# A nanobody against a Lachnospiraceae helix-turn-helix regulator

## Target and binding site

The target was a helix-turn-helix transcriptional regulator from Lachnospiraceae; the sequence used may be one domain of it. Proteins of this family typically bind DNA. The binder was a nanobody of 112 residues, numbered sequentially along the chain. All structures and binding outcomes described here came from computer prediction, and none was measured.

Target sequence: MAFAEINIQEIIQEKKNNSEEFYNTWKKSEDEYRLIAEMIELRKQKGISQTQLARTIGNRQQVISRIEKKENSPSLKMFCCILDSLGYELKIVKKN

Starting nanobody sequence: EVQLVESGGGLVQAGGSLRLSCVASGIILKRHALAWYRQPPGNERDWVATINFFGESYADSVKGRFTVSRDNAKNTLYLQMNSLEPEDTATYYCWDFRDNIWGQGTLVTVSS

Computed backbone of the complex, before any changes:
Amino acid sequence: MAFAEINIQEIIQEKKNNSEEFYNTWKKSEDEYRLIAEMIELRKQKGISQTQLARTIGNRQQVISRIEKKENSPSLKMFCCILDSLGYELKIVKKN
Amino acid sequence: EVQLVESGGGLVQAGGSLRLSCVASGIILKRHALAWYRQPPGNERDWVATINFFGESYADSVKGRFTVSRDNAKNTLYLQMNSLEPEDTATYYCWDFRDNIWGQGTLVTVSS
Repeated sequence: MAFAEINIQEIIQEKKNNSEEFYNTWKKSEDEYRLIAEMIELRKQKGISQTQLARTIGNRQQVISRIEKKENSPSLKMFCCILDSLGYELKIVKKN
Repeated sequence: EVQLVESGGGLVQAGGSLRLSCVASGIILKRHALAWYRQPPGNERDWVATINFFGESYADSVKGRFTVSRDNAKNTLYLQMNSLEPEDTATYYCWDFRDNIWGQGTLVTVSS
């Protein structure tokens, strides 16, 4: 297997088109994945490494890496700690 | 003009203690995630300790000897350094993670 970079969005789209079970499972996680993507962008825009973020929230770099790769979901407490450290908070808003 | 200004460094004999201070102006540090880093002569900047809303964390090399704390009324971050060793010789920097702002540093020299 080549170590070339694979476009994850193309893989996800292909699986969504070919499996109703995959589509439904992916849809349930969509909000989490969007929030993780936003968190990654905030970290990068501040010029902060995964190691620096991990040390700032009292954790190991490997834990941050797995969360950003979507291999592990963060606990709510950990996610709130990351956001609070970045200067953000979670809000519950009513759907339109 | 946001500034972080470290103080309290100096020359100390091995086994001694120092308390470093980092005073902020132009921002309020309350609830900010803050850290101490150090740069030994001729080496890269290394993490020392962090304090955030949820607690404190320390590098293994300083655990049990150093204590990070803050005083929100004085807008000041502290590092209490006990049982100092020559390997602790470095320029110590405070870092405001929230705004990614560094102080100018304070030199600590630990002699044998």

The site combined a loop at target Lys46 to Ile48, a helical stretch from Gln52 to Ile57 ending at Gly58, and a second helical stretch from Cys80 to Leu86 ending at Gly87. In the starting design, CDR3 lay across the first loop and Gly87. CDR2 covered Arg55, Thr56 and Cys81, and framework Trp47 packed against Arg55. This design was the first reference.

## CDR2 and CDR3 across the two helices

The first mutant was p.Thr50Leu/p.Phe97Met. In CDR2, the Thr50 side chain hydrogen-bonded to the backbone of target Arg55 and packed against Thr56. In CDR3, Phe97 packed against Ile48, Leu53, Thr56, Ser85 and Leu86. Regarding the target, this variant was predicted to be a worse binder than the reference, which was kept. The model gave no reliable placement, so new contacts could not be described. Leucine cannot hydrogen-bond through its side chain, which may have cost the Arg55 contact, but the edits were not separated.

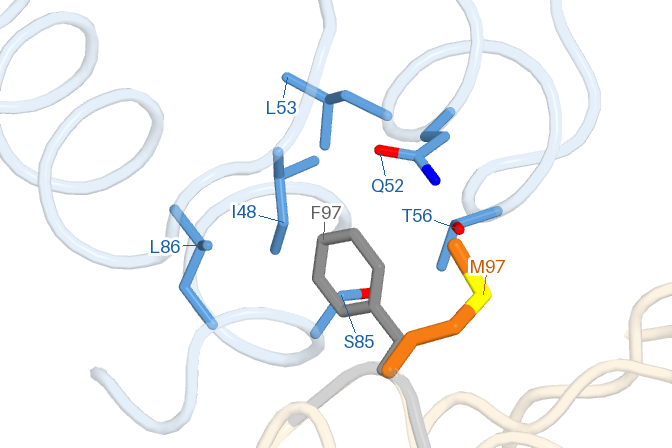
Close-up of p.Phe97Met laid onto the earlier pose, with the old side chain gray, the new one orange, and target Ile48, Gln52, Leu53, Thr56, Ser85 and Leu86 blue. Each close-up shows one of several predicted models, with close polar atoms joined by dashes; a bond that most other predictions lack is treated as absent in the text.

The next mutant, p.Phe54Asn/p.Arg98Gly/p.Asn100Ala, changed three contact residues. Phe54 in CDR2 packed against target Cys81. In CDR3, the Arg98 backbone hydrogen-bonded to Lys46 while the residue packed on Gly87, and the Asn100 side chain bonded to the Lys46 backbone. With these edits in place, the binder was predicted to underperform the reference by a wide margin, and the reference stayed. Its pose was again unresolved. Alanine lacks the amide of Asn100, so a lost Lys46 bond may have contributed.

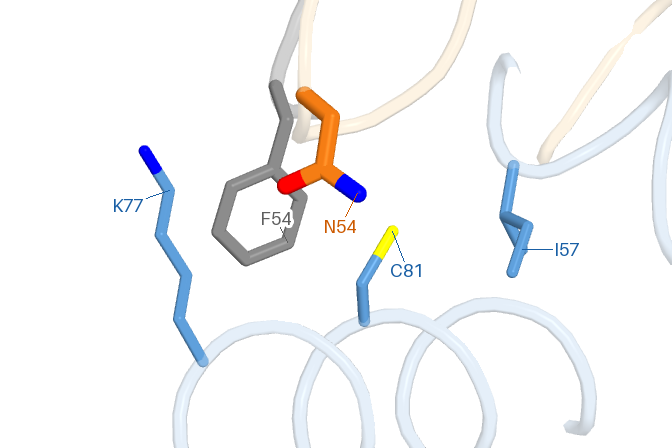
Close-up of p.Phe54Asn laid onto the earlier pose, with target Ile57, Lys77 and Cys81.

The mutant p.Thr50Lys/p.Asn52Glu/p.Ser57Arg placed three charged residues in CDR2. Thr50 held the Arg55 backbone, the Asn52 side chain hydrogen-bonded to the Thr56 backbone, and Ser57 only grazed Gly58. Relative to the reference, the set probably bound far worse, according to the prediction, and it was not carried forward. No dependable contacts emerged. Larger, charged side chains may have fitted poorly where small or neutral polar ones had been.

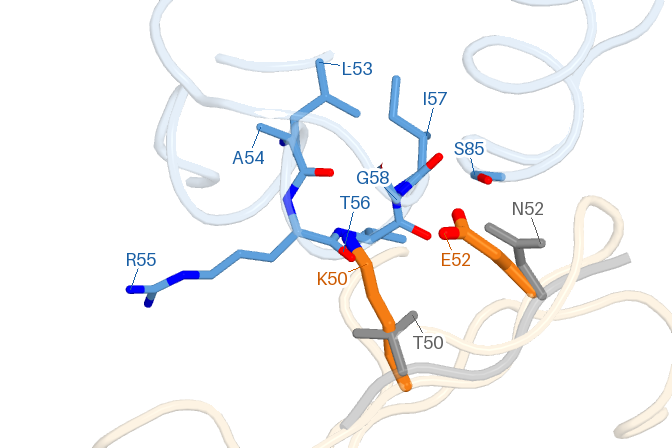
Close-up of p.Thr50Lys and p.Asn52Glu laid onto the earlier pose, with target Leu53 to Gly58 and Ser85.

The mutant p.Ala33Leu/p.Phe54Met/p.Phe97Tyr spanned all three CDRs. Ala33 in CDR1 packed against Ser85, Phe54 against Cys81, and Phe97 against the patch from Ile48 to Leu86. Binding was predicted to be severely impaired, and the reference remained in use. The interface could not be placed with confidence. Leucine is bulkier than alanine and may have crowded Ser85, although any of the three edits could have mattered.

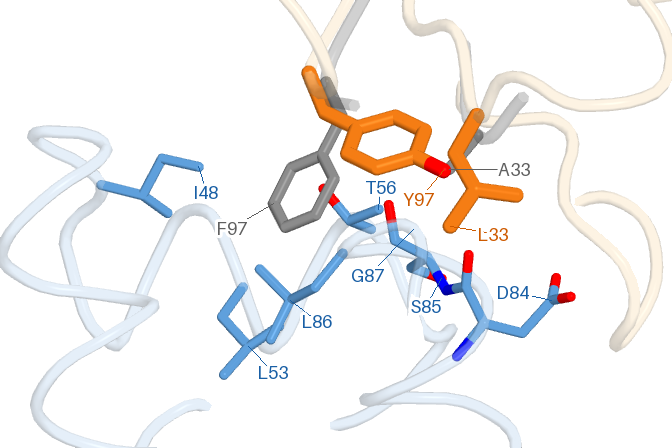
Close-up of p.Phe97Tyr and p.Ala33Leu laid onto the earlier pose, with target Ile48, Leu53, Thr56 and Asp84 to Gly87.

## The Gly58 edge and the Asp84 side

The mutant p.Ser57Asn carried a single edit at the edge of CDR2, where Ser57 made only slight contact with target Gly58. With this edit made, recognition of the target was predicted to improve, and the mutant became the new reference. Asn57 packed properly against Gly58. Its larger side chain probably reached the glycine better than serine did.

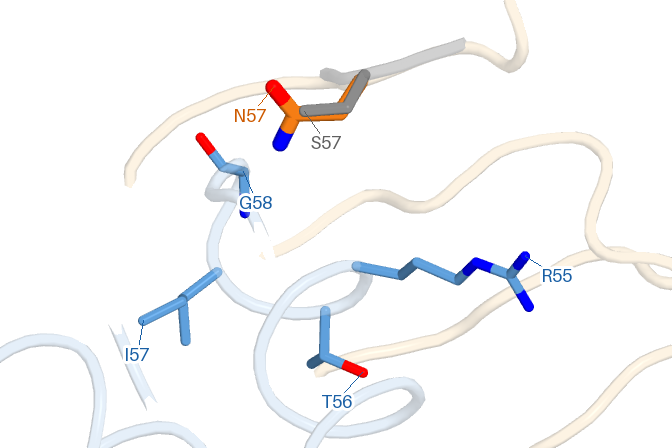
Close-up of p.Ser57Asn, with target Arg55, Thr56, Ile57 and Gly58.

The mutant p.Phe54Tyr/p.Gly55Asn/p.Arg98Gln was built on that design. Phe54 now packed against Cys81 and Asp84, Gly55 had no steady target contact, and Arg98 kept its backbone bond to Lys46 and its packing on Gly87. Regarding the target, the variant was predicted to be about as good a binder as the reference, which was retained. Tyr54 and Gln98 preserved the earlier contacts, while Asn55 only brushed Thr56 and Ile57. Binder Arg31 gained packing on Asp84, but Thr50 lost its bond to Arg55; these changes may have offset each other.

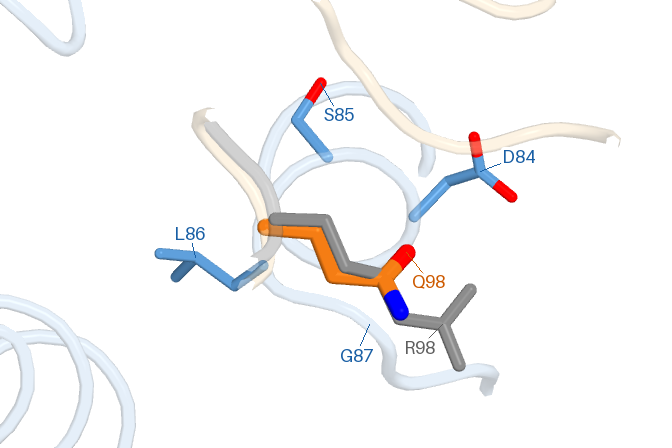
Close-up of p.Arg98Gln, with target Asp84, Ser85, Leu86 and Gly87.

The mutant p.Phe53Lys altered a CDR2 residue that lightly touched target Asp84. With the edit in place, the binder was predicted to underperform the reference, which stayed. Lys53 packed on Asp84 and formed a salt bridge with it, but binder Arg31 lost its own salt bridge to the same acid, and Ala33 lost Ser85. One positive charge had probably just replaced another.

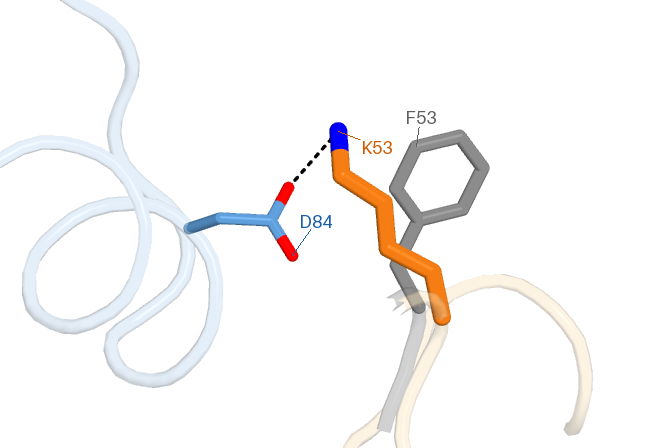
Close-up of p.Phe53Lys, with target Asp84.

## The CDR3 tip and its CDR2 neighbors

The mutant p.Phe97Val/p.Arg98Gln changed adjacent CDR3 residues. Phe97 still covered Ile48, Leu53, Thr56, Ser85 and Leu86, and Arg98 contacted Lys46 and Gly87. Relative to the reference, the pair probably bound better, by prediction, and it became the new reference. Val97 kept only Thr56. Gln98 retained its backbone bond to Lys46, added a backbone-to-backbone bond with Ser85, and packed on Leu86 and Gly87. The smaller valine may have let the neighboring residue settle closer, but the pair was not separated.

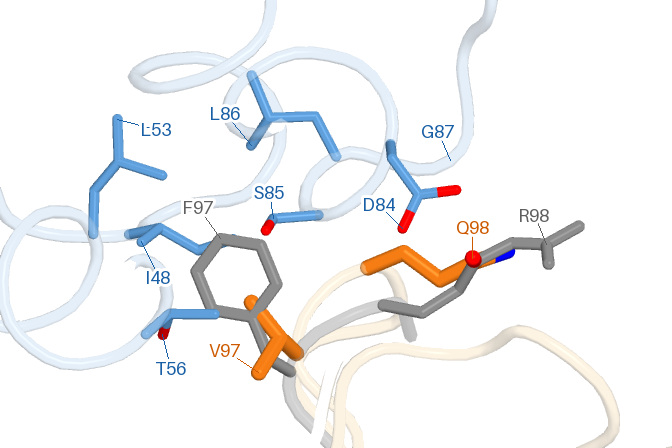
Close-up of p.Phe97Val and p.Arg98Gln, with target Ile48, Leu53, Thr56 and Asp84 to Gly87.

The mutant p.Ala33Gln/p.Phe53Tyr addressed CDR1 and CDR2. Ala33 packed on Ser85, and Phe53 now packed on Asp84. Binding was predicted to be strongly impaired, and the edits were not kept. No trustworthy pose was obtained. Glutamine is much larger than alanine and may not have fitted beside Ser85, though the tyrosine edit could not be excluded as a cause.

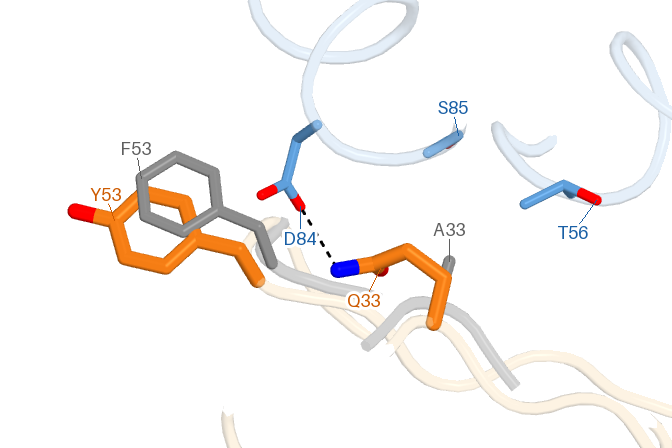
Close-up of p.Ala33Gln and p.Phe53Tyr, with target Thr56, Asp84 and Ser85.

The mutant p.Ile28Asp/p.Phe53Lys/p.Phe54Tyr followed. Ile28 in CDR1 had no steady target contact, Phe53 packed on Asp84, and Phe54 packed on Cys80 and Cys81. With all three made, recognition of the target was predicted to improve, and the mutant became the new reference. Asp28 remained without contact, Lys53 packed on and formed a salt bridge with Asp84, and Tyr54 touched Cys81 and Asp84. Ala33 lost Ser85. Attraction between Lys53 and Asp84 may have helped, but lysine alone had ranked worse in an earlier background, so the gain belonged to the set.

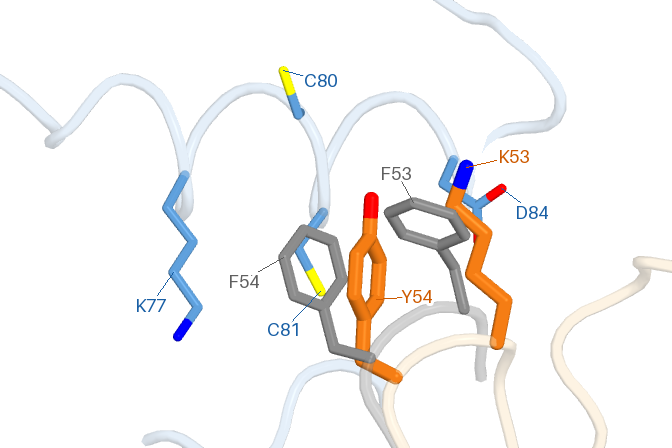
Close-up of p.Phe54Tyr and p.Phe53Lys, with target Lys77, Cys80, Cys81 and Asp84.

The mutant p.Gln98Arg restored arginine in CDR3, where Gln98 bonded to Lys46 through its backbone and packed on Leu86 and Gly87. Regarding the target, it was predicted to be a worse binder than the reference, which was retained. Arg98 kept all those contacts, and Ala33 even regained Ser85. The contacts therefore did not explain the drop.

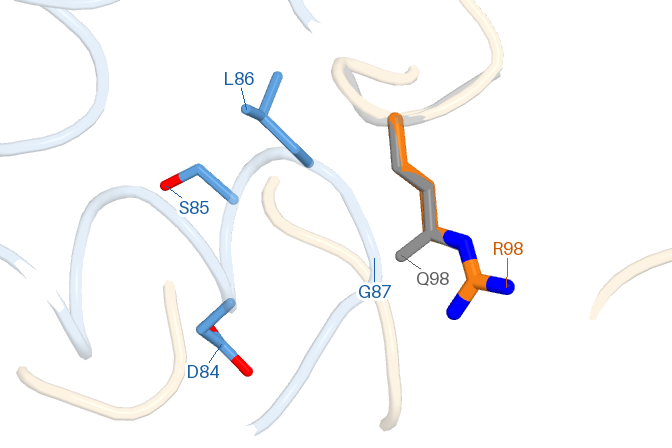
Close-up of p.Gln98Arg, with target Asp84, Ser85, Leu86 and Gly87.

## Polar CDR2 contacts and position 98

The mutant p.Arg31Ser/p.Thr50Val/p.Asn52Leu removed polar groups from CDR1 and CDR2. Arg31 merely grazed Asp84, while the side chains of Thr50 and Asn52 bonded to the backbones of Arg55 and Thr56. With these edits in place, the binder was predicted to fall far short of the reference, which stayed. Its placement was uncertain. Valine and leucine cannot replace the two side-chain hydrogen bonds, a plausible but unisolated cause.

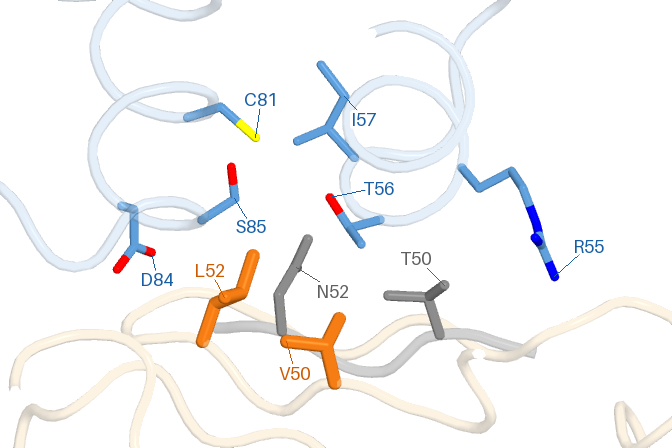
Close-up of p.Asn52Leu and p.Thr50Val, with target Arg55, Thr56, Ile57, Cys81, Asp84 and Ser85.

The mutant p.Lys53Asn changed the CDR2 residue that packed on Asp84 and formed a salt bridge with it. Relative to the reference, it probably bound about the same, by prediction, and the reference was kept. Asn53 still packed on Asp84 and hydrogen-bonded to it, and Ala33 regained Ser85. A polar partner may have served nearly as well as a charged one.

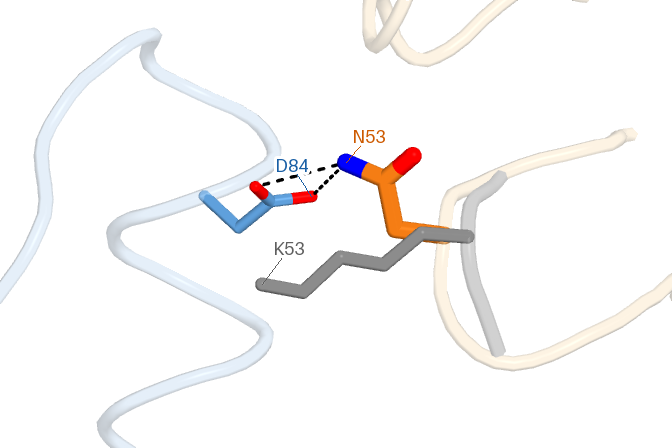
Close-up of p.Lys53Asn, with target Asp84.

The mutant p.Gln98Leu tested a greasy side chain where Gln98 met Lys46, Leu86 and Gly87. Binding was predicted to be severely impaired, and the edit was dropped. Leu98 kept the backbone bond to Lys46 and the packing on Gly87 but lost Leu86, while Ala33 gained Ser85. The lost polarity may have mattered; the modest contact changes did not account for so large a drop.

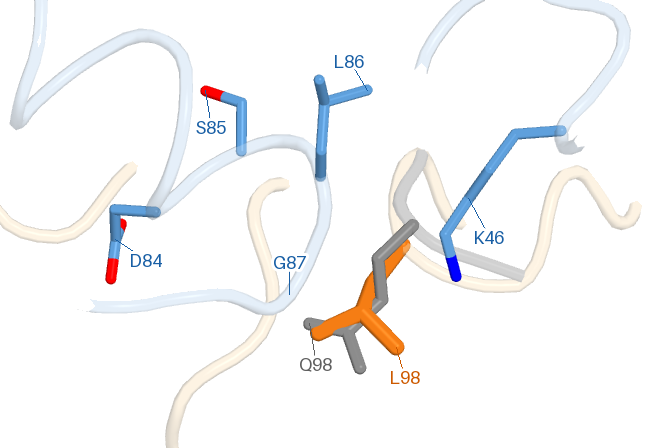
Close-up of p.Gln98Leu, with target Lys46 and Asp84 to Gly87.

## CDR3 at Lys46 and the adjoining CDR2 face

The mutant p.Thr50Glu/p.Gln98Val/p.Asn100Asp combined one CDR2 edit with two in CDR3. Thr50 held Arg55 and Thr56, Gln98 contacted Lys46, Leu86 and Gly87, and the Asn100 side chain bonded to the backbones of Lys46 and Gly47. With the set made, recognition of the target was predicted to deteriorate sharply, and the reference stayed. Glu50 kept only Thr56, Val98 only Gly87, and Asp100 barely met Lys46. Asn57, Trp95 and Val97 lost their contacts with Gly58, Gln52 and Thr56, respectively. Trp47 gained Thr56, Tyr54 gained Cys80, and the Lys53 backbone bonded to Asp84. The broad loss of contacts, especially around Lys46, probably outweighed these gains.

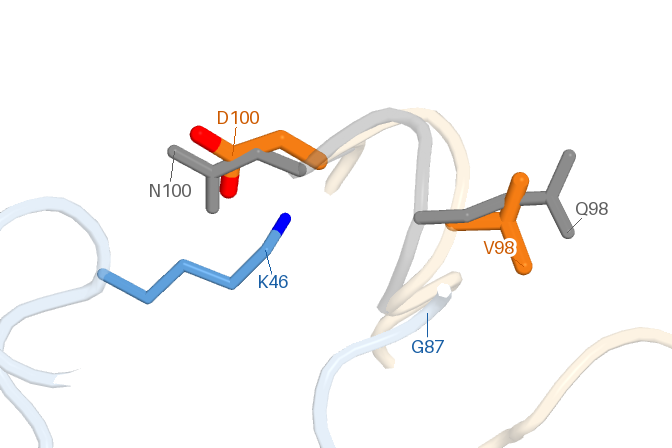
Close-up of p.Gln98Val and p.Asn100Asp, with the old binder laid onto the new pose and target Lys46 and Gly87 shown.

The mutant p.Thr50Asn/p.Lys53His changed two CDR2 residues, one bonded to the Arg55 backbone and packed on Thr56, the other paired with Asp84. Regarding the target, it was predicted to be a worse binder than the reference, which was kept. The Asn50 side chain bonded to the Thr56 backbone instead, His53 scarcely reached Asp84, and Ala33 gained Ser85. Histidine carries less positive charge than lysine near neutral pH, which may have weakened the Asp84 contact.

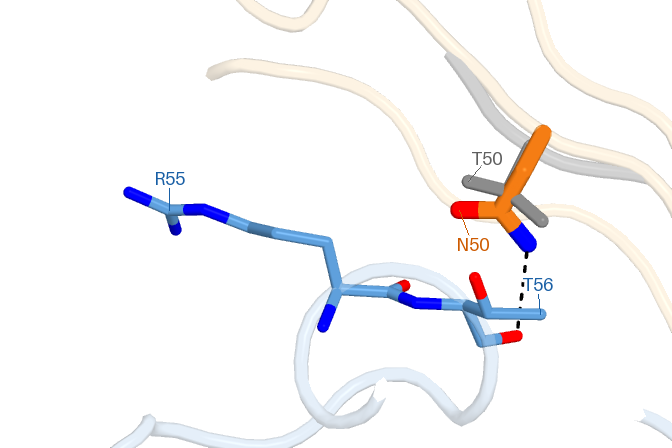
Close-up of p.Thr50Asn, with target Arg55 and Thr56.

The mutant p.Asn52Leu isolated one CDR2 edit at the residue whose side chain bonded to the Thr56 backbone. With it in place, the binder was predicted to roughly match the reference, which was retained. Leu52 only skimmed Thr56 and Cys81, and Thr50 lost its Arg55 bond. However, the Asn57 side chain bonded to the Thr56 backbone and Ala33 packed on Ser85, which may have compensated. Leucine here was thus unlikely, by itself, to explain the earlier failure of the triple mutant containing it.

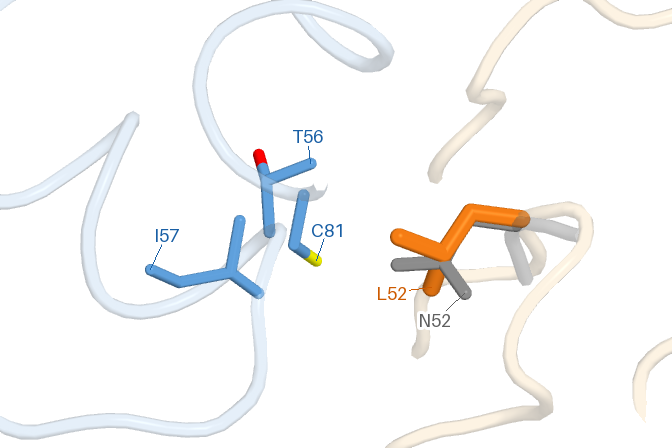
Close-up of p.Asn52Leu, with target Thr56, Ile57 and Cys81.

The mutant p.Trp95Tyr/p.Gln98Glu altered CDR3 where Trp95 packed on Ile48 and Gln52, and Gln98 met Lys46, Leu86 and Gly87. Relative to the reference, it probably bound far worse, by prediction, and was not adopted. No confident interface was recovered. Tyrosine is smaller than tryptophan and may have covered Ile48 and Gln52 less fully, but the glutamate could equally have been responsible.

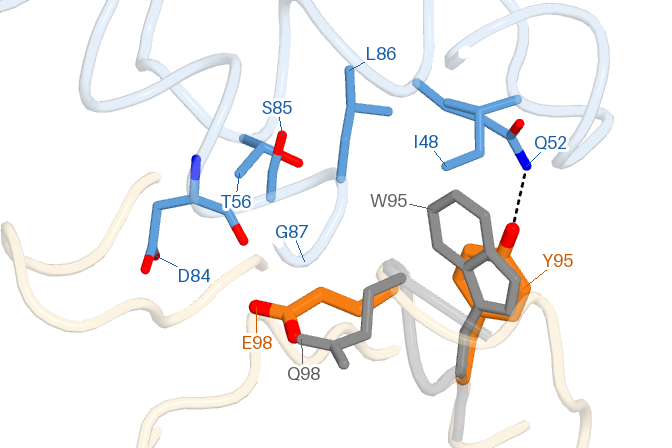
Close-up of p.Gln98Glu and p.Trp95Tyr, with target Ile48, Gln52, Thr56 and Asp84 to Gly87.

## What this target wants from a binder

The best design was the p.Ile28Asp/p.Phe53Lys/p.Phe54Tyr mutant, which also carried Asn57, Val97 and Gln98 from earlier rounds. It was predicted to bind far better than the starting nanobody.

Final nanobody sequence: EVQLVESGGGLVQAGGSLRLSCVASGIDLKRHALAWYRQPPGNERDWVATINKYGENYADSVKGRFTVSRDNAKNTLYLQMNSLEPEDTATYYCWDVQDNIWGQGTLVTVSS

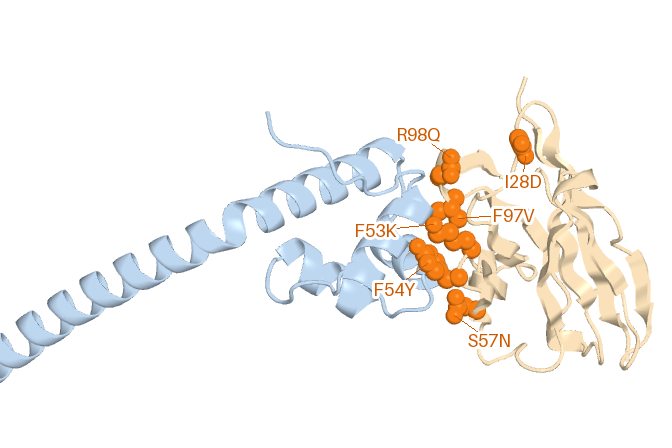
The whole final complex, with the target pale blue, the binder pale orange, and side chains that differ from the start shown as orange spheres.

The predictions favored a polar CDR3 end at the target's Lys46 loop. Gln98 was the clearest preference there: arginine was worse and leucine far worse as single edits. Asn100 deserved keeping for its side-chain bonds to the loop backbone, and Trp95 for its broad packing on Ile48 and Gln52, although their replacements were tested only in combinations. Val97 worked beside Gln98, but its own share remained unknown.

In CDR2, Asn57 was favored over serine at Gly58, a result from a single edit. Facing Asp84, position 53 suited lysine or asparagine in the final background, though lysine alone had done worse earlier. An aromatic residue at 54, phenylalanine or tyrosine, was the safer choice against Cys81; asparagine and methionine appeared only in losing sets. Thr50 was best left alone, since all five replacements came in losing combinations. Position 52 tolerated leucine, so its hydrogen bond to Thr56 seemed dispensable.

The predictions advised against greasy or acidic residues at 98, with the acidic case less certain because it was never isolated. They also advised caution with larger residues at 33, where leucine and glutamine both appeared in heavily losing sets. The Ala33 contact with Ser85 came and went without tracking the outcome, so it made a poor guide by itself.